Biochemist: The target is a Streptomyces protein of peptidase inhibitor family I36, possibly a single domain: MRFRRTVGAAGAALAVAATTLTLAPSASAAKADCPRGYVCVWDTPSFEGEPTRMSQGDIETNLTSNTGIRIYNNGVHHQNADHIWYRVTKGDGEVVEGCPHYPPDTPNYRTVSGPVTFEWARWGGEC

The starting binder is a nanobody: QVQLVESGGGSAQPGGSLRLSCAVSGSISGLISVGWFRQAPGKQRELVARIGRDYGDTNYADSVKGRFTISRDNGWNTVYLQSNSLKPEDSAVYYCNVRELYPGETKPYKYWGQGTQVTVSS

Computed backbone of the complex, before any changes:
Amino acid sequence: MRFRRTVGAAGAALAVAATTLTLAPSASAAKADCPRGYVCVWDTPSFEGEPTRMSQGDIETNLTSNTGIRIYNNGVHHQNADHIWYRVTKGDGEVVEGCPHYPPDTPNYRTVSGPVTFEWARWGGEC
Amino acid sequence: QVQLVESGGGSAQPGGSLRLSCAVSGSISGLISVGWFRQAPGKQRELVARIGRDYGDTNYADSVKGRFTISRDNGWNTVYLQSNSLKPEDSAVYYCNVRELYPGETKPYKYWGQGTQVTVSS
Repeated sequence: MRFRRTVGAAGAALAVAATTLTLAPSASAAKADCPRGYVCVWDTPSFEGEPTRMSQGDIETNLTSNTGIRIYNNGVHHQNADHIWYRVTKGDGEVVEGCPHYPPDTPNYRTVSGPVTFEWARWGGEC
Repeated sequence: QVQLVESGGGSAQPGGSLRLSCAVSGSISGLISVGWFRQAPGKQRELVARIGRDYGDTNYADSVKGRFTISRDNGWNTVYLQSNSLKPEDSAVYYCNVRELYPGETKPYKYWGQGTQVTVSS
């Protein structure tokens, strides 16, 4: 079922692509990795790369990052269940919370920089 | 498991067209989206187009908007990328990608095809 002959140093060559001096994809392209109807979380303080967590419901699993996290609400209108309430704990123990709106309204994402632990994101009503 | 096989790549002249196809087989009960990515030598893999299952929402890289169109059949057995007005900058290996999310999980599974080469002469 899996590819058979792709085992080899190719993985090591991809590690050399750590010369990611090449510009990353545009923020809008990485943002597009979050399908409509989802909350998505990046383990970076930007829309770089693919989301590391996604859900049409709540996210109750922790995510630790040394650089930050970004939480994006790509949801749809649903009374009392269209804002993303979230909690992030910073390295010094400070708790950061918020409730980004679903698009096209703003803010529909939030960024917490620095060493952090994302704790949860839950669909709820207006802040 | 999901298997993906791309086809339809090849050579084109500037301004030409190619239609890429991705045959999707296996269980797709957790399918959340299908996309096309591309990678040129010395560059990172980039999203070209994506279509979400539940809302049919499409997204395109700015560099292909208005020229490329993603579509799929009703059963998600084949996903297409119609690539018009091709430019030398579109030369890359194109990969089909399927993302699945099972109930209760928040980390998506990703499946990739082997890729198909598109070469647009300069």

How does it sit?

Structural biologist: All structures and binding outcomes here are computed estimates, never measured. Numbering runs sequentially along each chain, without an antibody scheme. CDR1 rests against target Tyr38 and Met54, CDR2 reaches target Ala32, Asp33, Arg36 and Gln56, and CDR3 runs alongside the target's Met54 strand. This is our baseline, the running best against which each trial is compared.

Biochemist: The first trial puts leucine in place of binder Ile32, which packs on target Tyr38 and Met54, and glycine in place of Asp57, which touches target Arg36 and hydrogen-bonds to its backbone. Should I expect binding to change?

Structural biologist: Yes, the prediction is far worse, with no reliable pose. Either edit could be responsible.

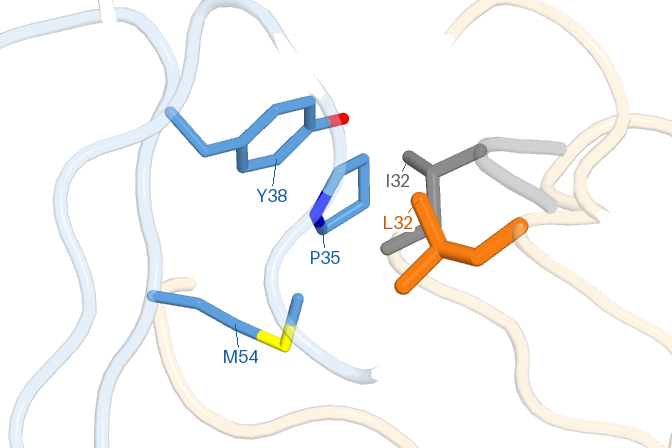
Leucine in place of Ile32 near target Pro35, Tyr38 and Met54, with the old side chain gray, the new orange and target residues blue. Here and below, any dashes link polar atoms that lie close in one sampled model; the text goes by what most predictions agree on, which may be fewer bonds.

Biochemist: Characterise the outcome of that leucine alone.

Structural biologist: Predicted binding is greatly impaired, again without a dependable pose. Leucine matches isoleucine in size but branches farther out, so shape probably matters here.

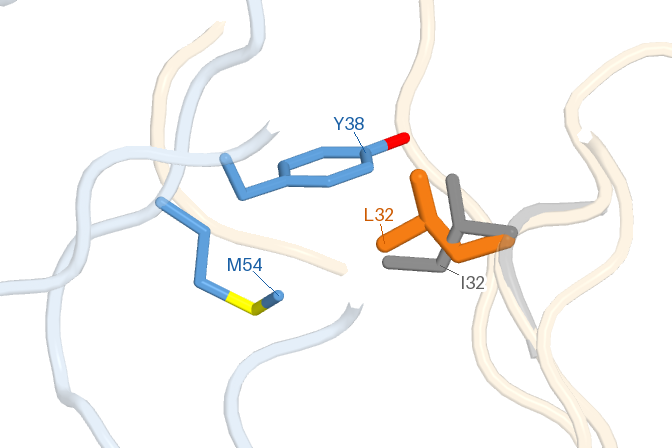
Leucine in place of Ile32, overlaid on the baseline pose by target Tyr38 and Met54.

Biochemist: Binder Glu105 only grazes target Met54. What does glutamine in its place do to the strength of the complex?

Structural biologist: Nothing notable is predicted, so the baseline stays. Glutamine also grazes Met54, while a shifted pose brings binder Thr106 and Lys107 against target Arg53. The charge at 105 seems dispensable.

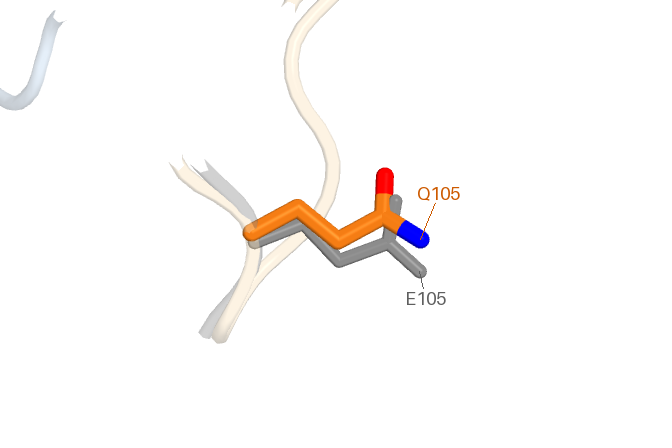
Glutamine in place of Glu105, with the old binder overlaid on the variant's pose.

Biochemist: Binder Asp54 hydrogen-bonds to target Gln56. What does tyrosine in its place do to affinity?

Structural biologist: It reduces predicted affinity and leaves the pose uncertain. A bulky ring probably cannot reproduce that short polar contact.

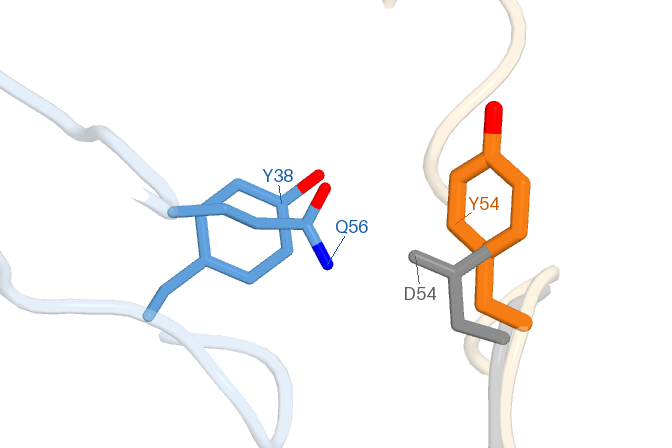
Tyrosine in place of Asp54, overlaid on the baseline pose by target Tyr38 and Gln56.

Biochemist: Does glycine in place of Ile32, beside target Tyr38 and Met54, weaken or strengthen the grip?

Structural biologist: It weakens the modelled grip greatly, and no clear pose emerges. Glycine presumably leaves that hydrophobic patch uncovered.

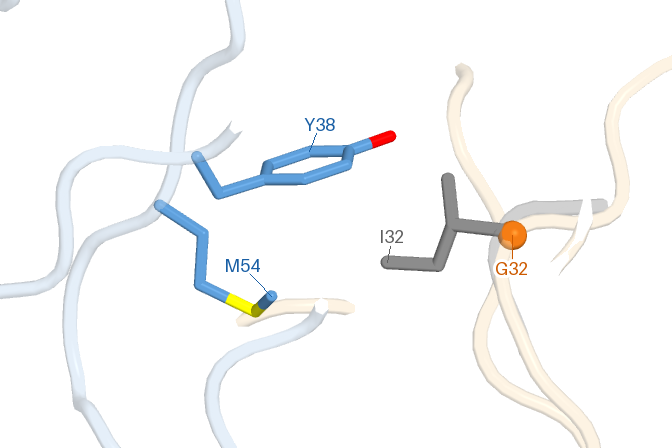
Glycine in place of Ile32, overlaid on the baseline pose by target Tyr38 and Met54.

Biochemist: Binder Thr106 makes a backbone hydrogen bond with target Met54 and packs on Ile59. Would histidine in its place leave binding intact?

Structural biologist: No, it is predicted to be far worse, with no trustworthy pose. The contacts don't explain why.

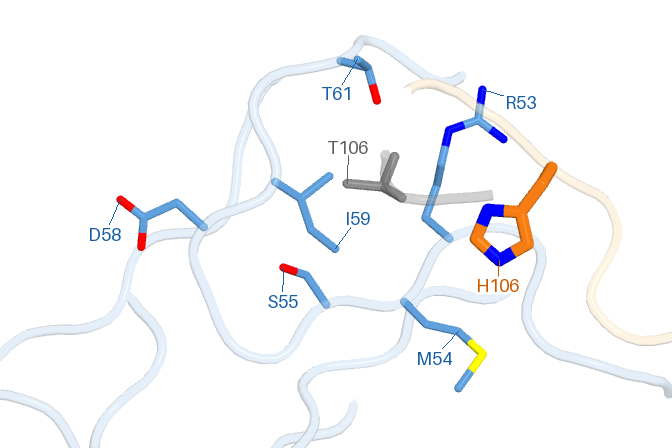
Histidine in place of Thr106, overlaid on the baseline pose near target Arg53, Met54 and Ile59.

Biochemist: Binder Pro108 lies against target Met54. How would you characterise tryptophan in its place?

Structural biologist: Computed binding is severely impaired and the pose unresolved. Proline's compact ring may both fit Met54 and hold CDR3 in shape.

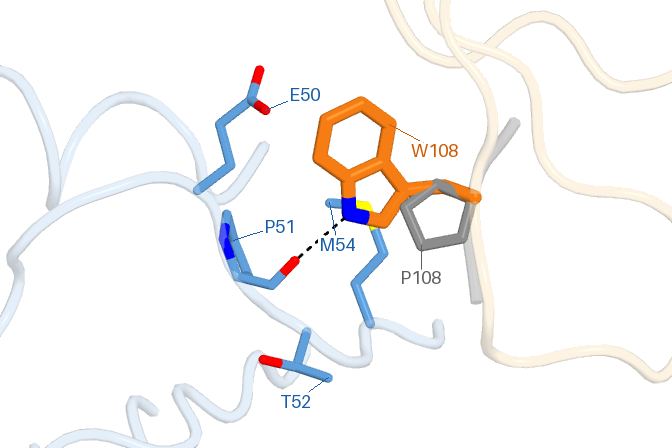
Tryptophan in place of Pro108 near target Glu50, Pro51, Thr52 and Met54.

Biochemist: Take leucine in place of Ile32 again, with isoleucine in place of Asp57, the partner of target Arg36. What happens to the complex?

Structural biologist: It is predicted to be much weaker, with no convincing pose. Leucine alone does that, so we learn little about position 57.

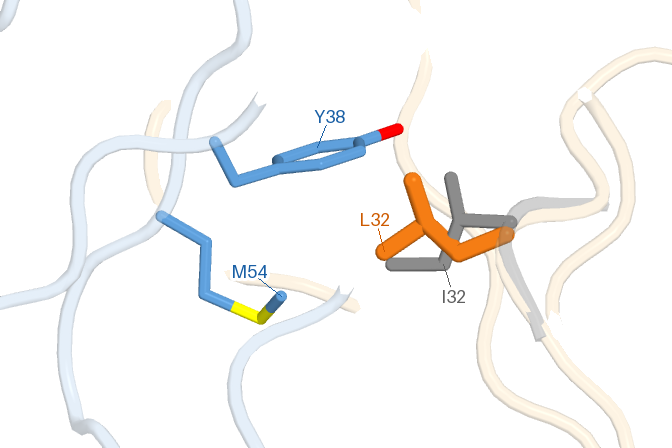
Leucine in place of Ile32, overlaid on the baseline pose beside target Tyr38 and Met54.

Biochemist: What does phenylalanine in place of Ile32, at the same target patch, do to affinity?

Structural biologist: Predicted affinity falls sharply, and the binder finds no settled position. Being hydrophobic is apparently not enough.

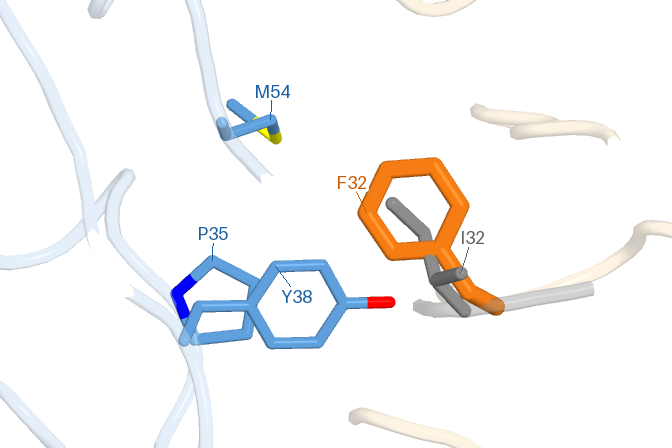
Phenylalanine in place of Ile32 near target Pro35, Tyr38 and Met54.

Biochemist: Now tryptophan goes in place of Ile32, and glutamate in place of Lys107, which brushes target Thr52 and Arg53. Weaker grip or stronger?

Structural biologist: Neither, as modelled, but the pose is different. Trp32 packs on target Gly57, Asp58 and Trp123, and Glu107 hydrogen-bonds to target Asn80. That is no evidence that tryptophan fits the original patch, and the baseline stays.

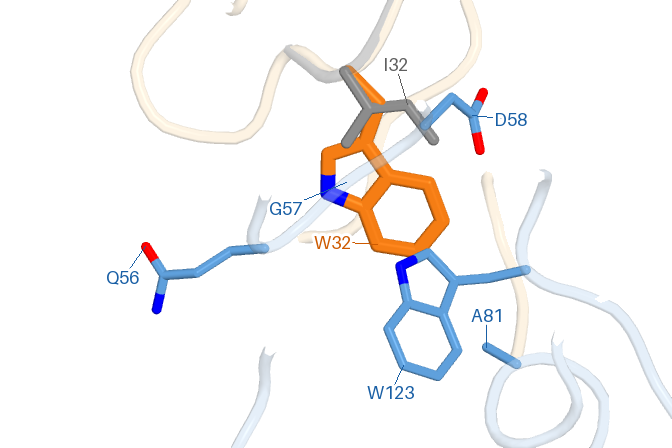
Tryptophan in place of Ile32 near target Gly57, Asp58 and Trp123, with the old binder overlaid on the variant's pose.

Biochemist: Binder Lys110 forms a salt bridge with target Glu50. Should arginine in its place change binding?

Structural biologist: Yes, for the better in the prediction, and it enters the baseline. Arg110 bridges both target Asp33 and Glu50, although binder Arg99 loses its bond to the Asp33 backbone. The broad guanidinium group probably serves two carboxylates better than lysine's single amine.

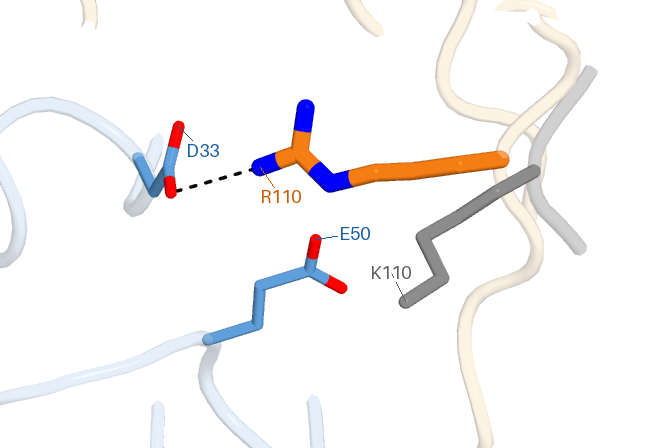
Arginine in place of Lys110 near target Asp33 and Glu50.

Biochemist: Binder Ser33 scarcely reaches target Pro35. Characterise valine in its place.

Structural biologist: Predicted binding improves, and valine is carried forward. It packs on Pro35, whose nonpolar ring likely suits methyl groups better than a hydroxyl.

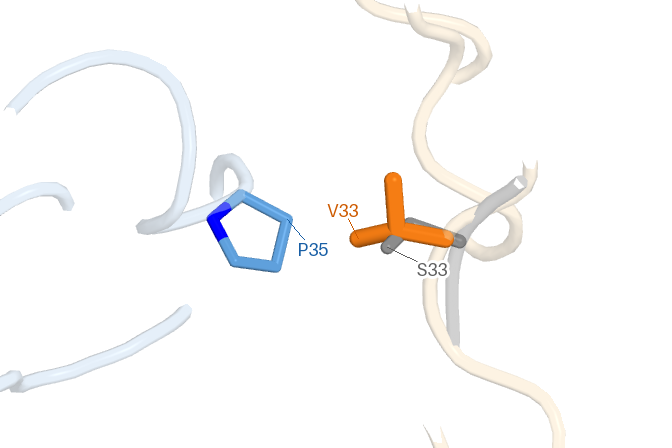
Valine in place of Ser33 beside target Pro35.

Biochemist: Binder Arg99 now forms salt bridges with target Asp33 and Glu50 and bonds to the Pro51 backbone. What happens to the complex with tyrosine in its place, plus histidine in place of Thr106, by target Met54 and Ile59?

Structural biologist: It is predicted to strengthen, and both edits join the baseline. Tyr99 packs on Asp33 and Glu50, and His106 keeps threonine's contacts. Binder Arg50 trades its salt bridge with Asp33 for a bond to the target's Cys34 backbone. Perhaps Arg110 makes a second charge there unnecessary, but neither edit can be credited alone. Histidine fared badly earlier, so context evidently matters.

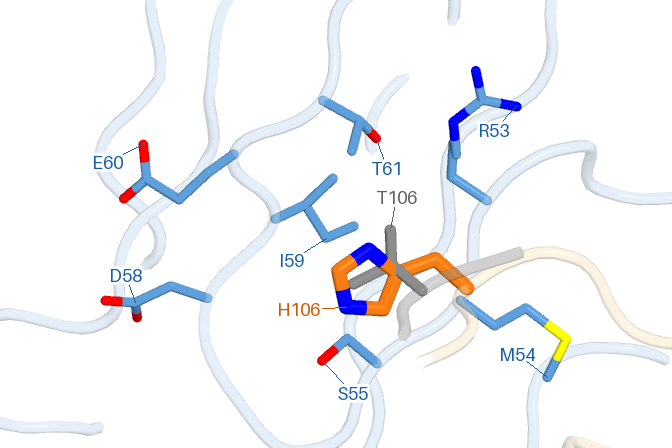
Histidine in place of Thr106 near target Arg53, Met54, Ile59 and Thr61.

Biochemist: What does tyrosine in place of that His106, with the same contacts to start from, do to affinity?

Structural biologist: It raises predicted affinity and is kept. Tyr106 retains the Met54 backbone bond, packs on target Arg53, Ser55, Ile59, Glu60 and Thr61, and hydrogen-bonds to the Glu60 backbone. The longer side chain probably helps by covering more surface and reaching a new polar partner.

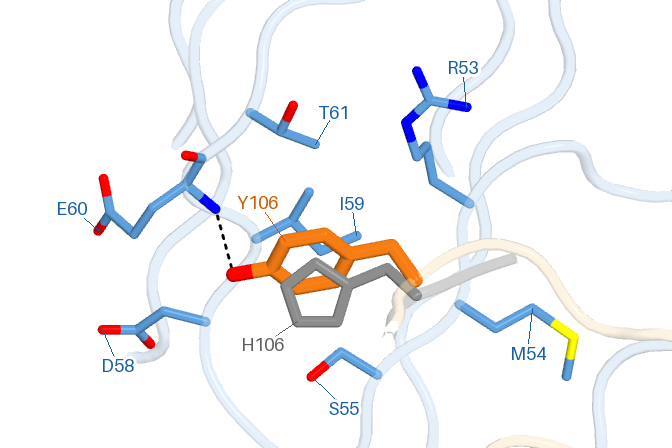
Tyrosine in place of His106 near target Arg53, Ser55, Ile59, Glu60 and Thr61.

Biochemist: Does valine in place of Pro108, still against target Met54, weaken or strengthen the grip?

Structural biologist: The modelled grip is far weaker, with no credible pose. Small and large replacements both fare badly, suggesting that proline's backbone constraint matters.

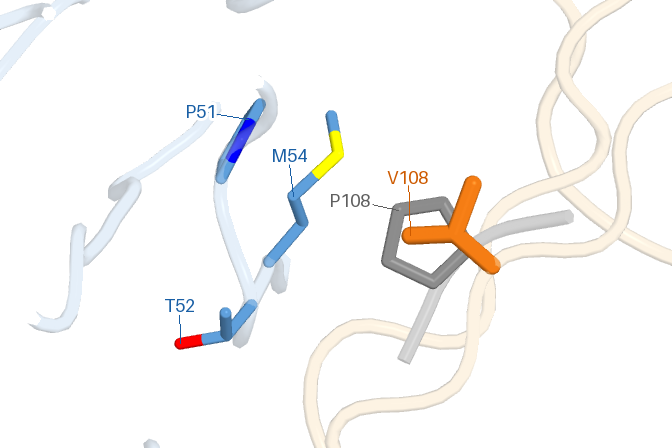
Valine in place of Pro108, overlaid on the baseline pose by target Pro51, Thr52 and Met54.

Biochemist: On this baseline, would leucine in place of Ile32 leave binding intact? Isoleucine still touches target Tyr38 and Met54.

Structural biologist: No, the prediction is far worse. Leucine keeps Tyr38 but loses Met54, and binder Arg50 loses its bond to target Cys34. Isoleucine's branching seems to let it span both residues.

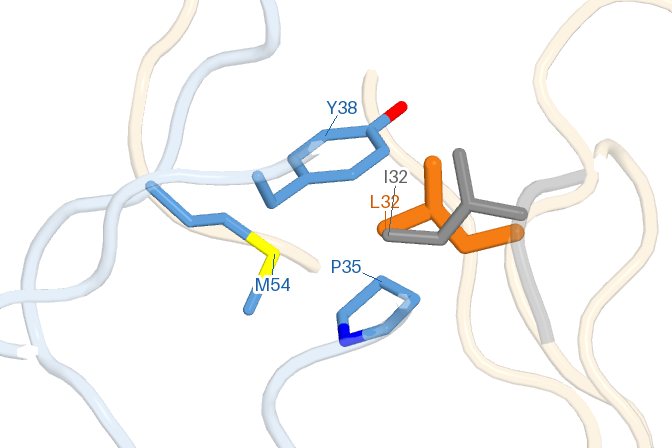
Leucine in place of Ile32 beside target Pro35, Tyr38 and Met54.

Biochemist: Binder Arg50 hydrogen-bonds to the backbone of target Ala32 and Cys34. Characterise serine in its place.

Structural biologist: Predicted binding is essentially unchanged, so arginine stays. Serine just skims Ala32, while binder Arg45 gains contact with target Pro25. Those bonds appear either minor or compensated.

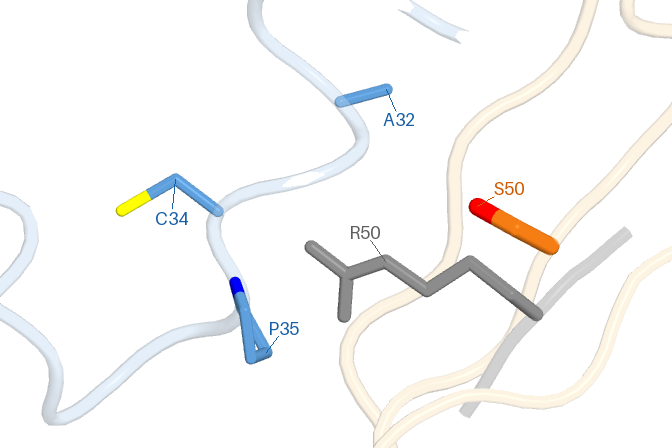
Serine in place of Arg50 near target Ala32, Cys34 and Pro35.

Biochemist: Consider glutamine in place of Val33, on target Pro35, with phenylalanine in place of Tyr106, which bonds to target Glu60. What happens to the complex?

Structural biologist: It weakens in the prediction, so neither is kept. Gln33 still packs on Pro35. Phe106 retains its other contacts but loses Glu60, and binder Arg50 loses Cys34. The missing hydroxyl may matter, but so may the polar glutamine.

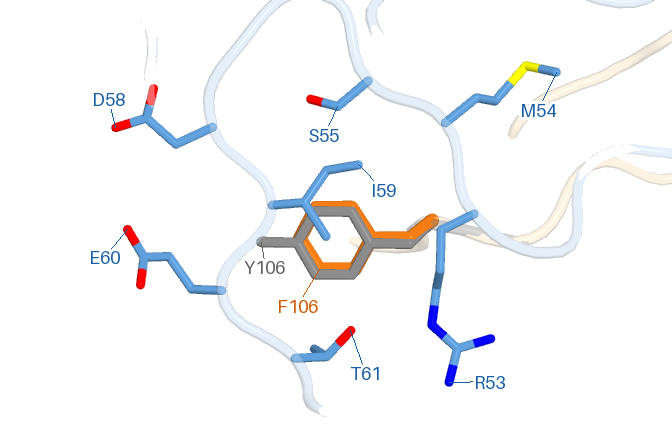
Phenylalanine in place of Tyr106 near target Arg53, Ile59, Glu60 and Thr61.

Biochemist: Which design is best overall?

Structural biologist: The one carrying Val33, Tyr99, Tyr106 and Arg110, with a confidently modelled interface and far better predicted binding than the start: QVQLVESGGGSAQPGGSLRLSCAVSGSISGLIVVGWFRQAPGKQRELVARIGRDYGDTNYADSVKGRFTISRDNGWNTVYLQSNSLKPEDSAVYYCNVYELYPGEYKPYRYWGQGTQVTVSS

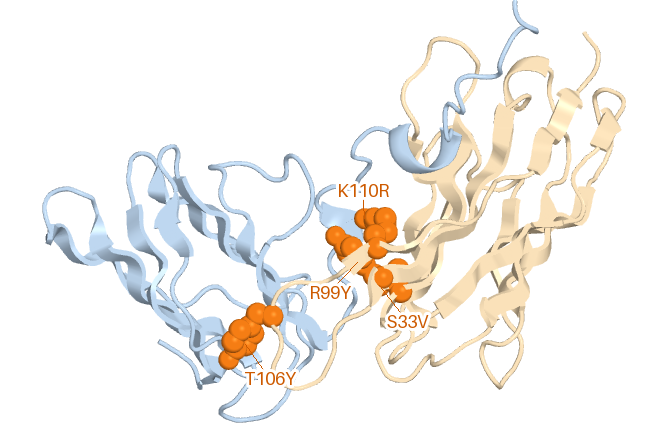
The final complex, with the target pale blue, the binder pale orange and side chains that differ from the start as orange spheres.

Biochemist: What does this target want from a binder?

Structural biologist: The predictions favor surrounding target Met54 with binder Ile32, Tyr99, Leu101 and Pro108, while Tyr106 bonds to its backbone and reaches Glu60. They favor arginine at 110 for the target's acidic Asp33 and Glu50, a small hydrophobic valine at 33 for target Pro35, and keeping Asp54 for target Gln56. Binder Asp57 contacts target Arg36, though its contribution is never isolated, and positions 50 and 105 look more forgiving. Avoid a bulky ring at 54 and replacing Pro108 or Ile32, where even leucine is predicted to be costly.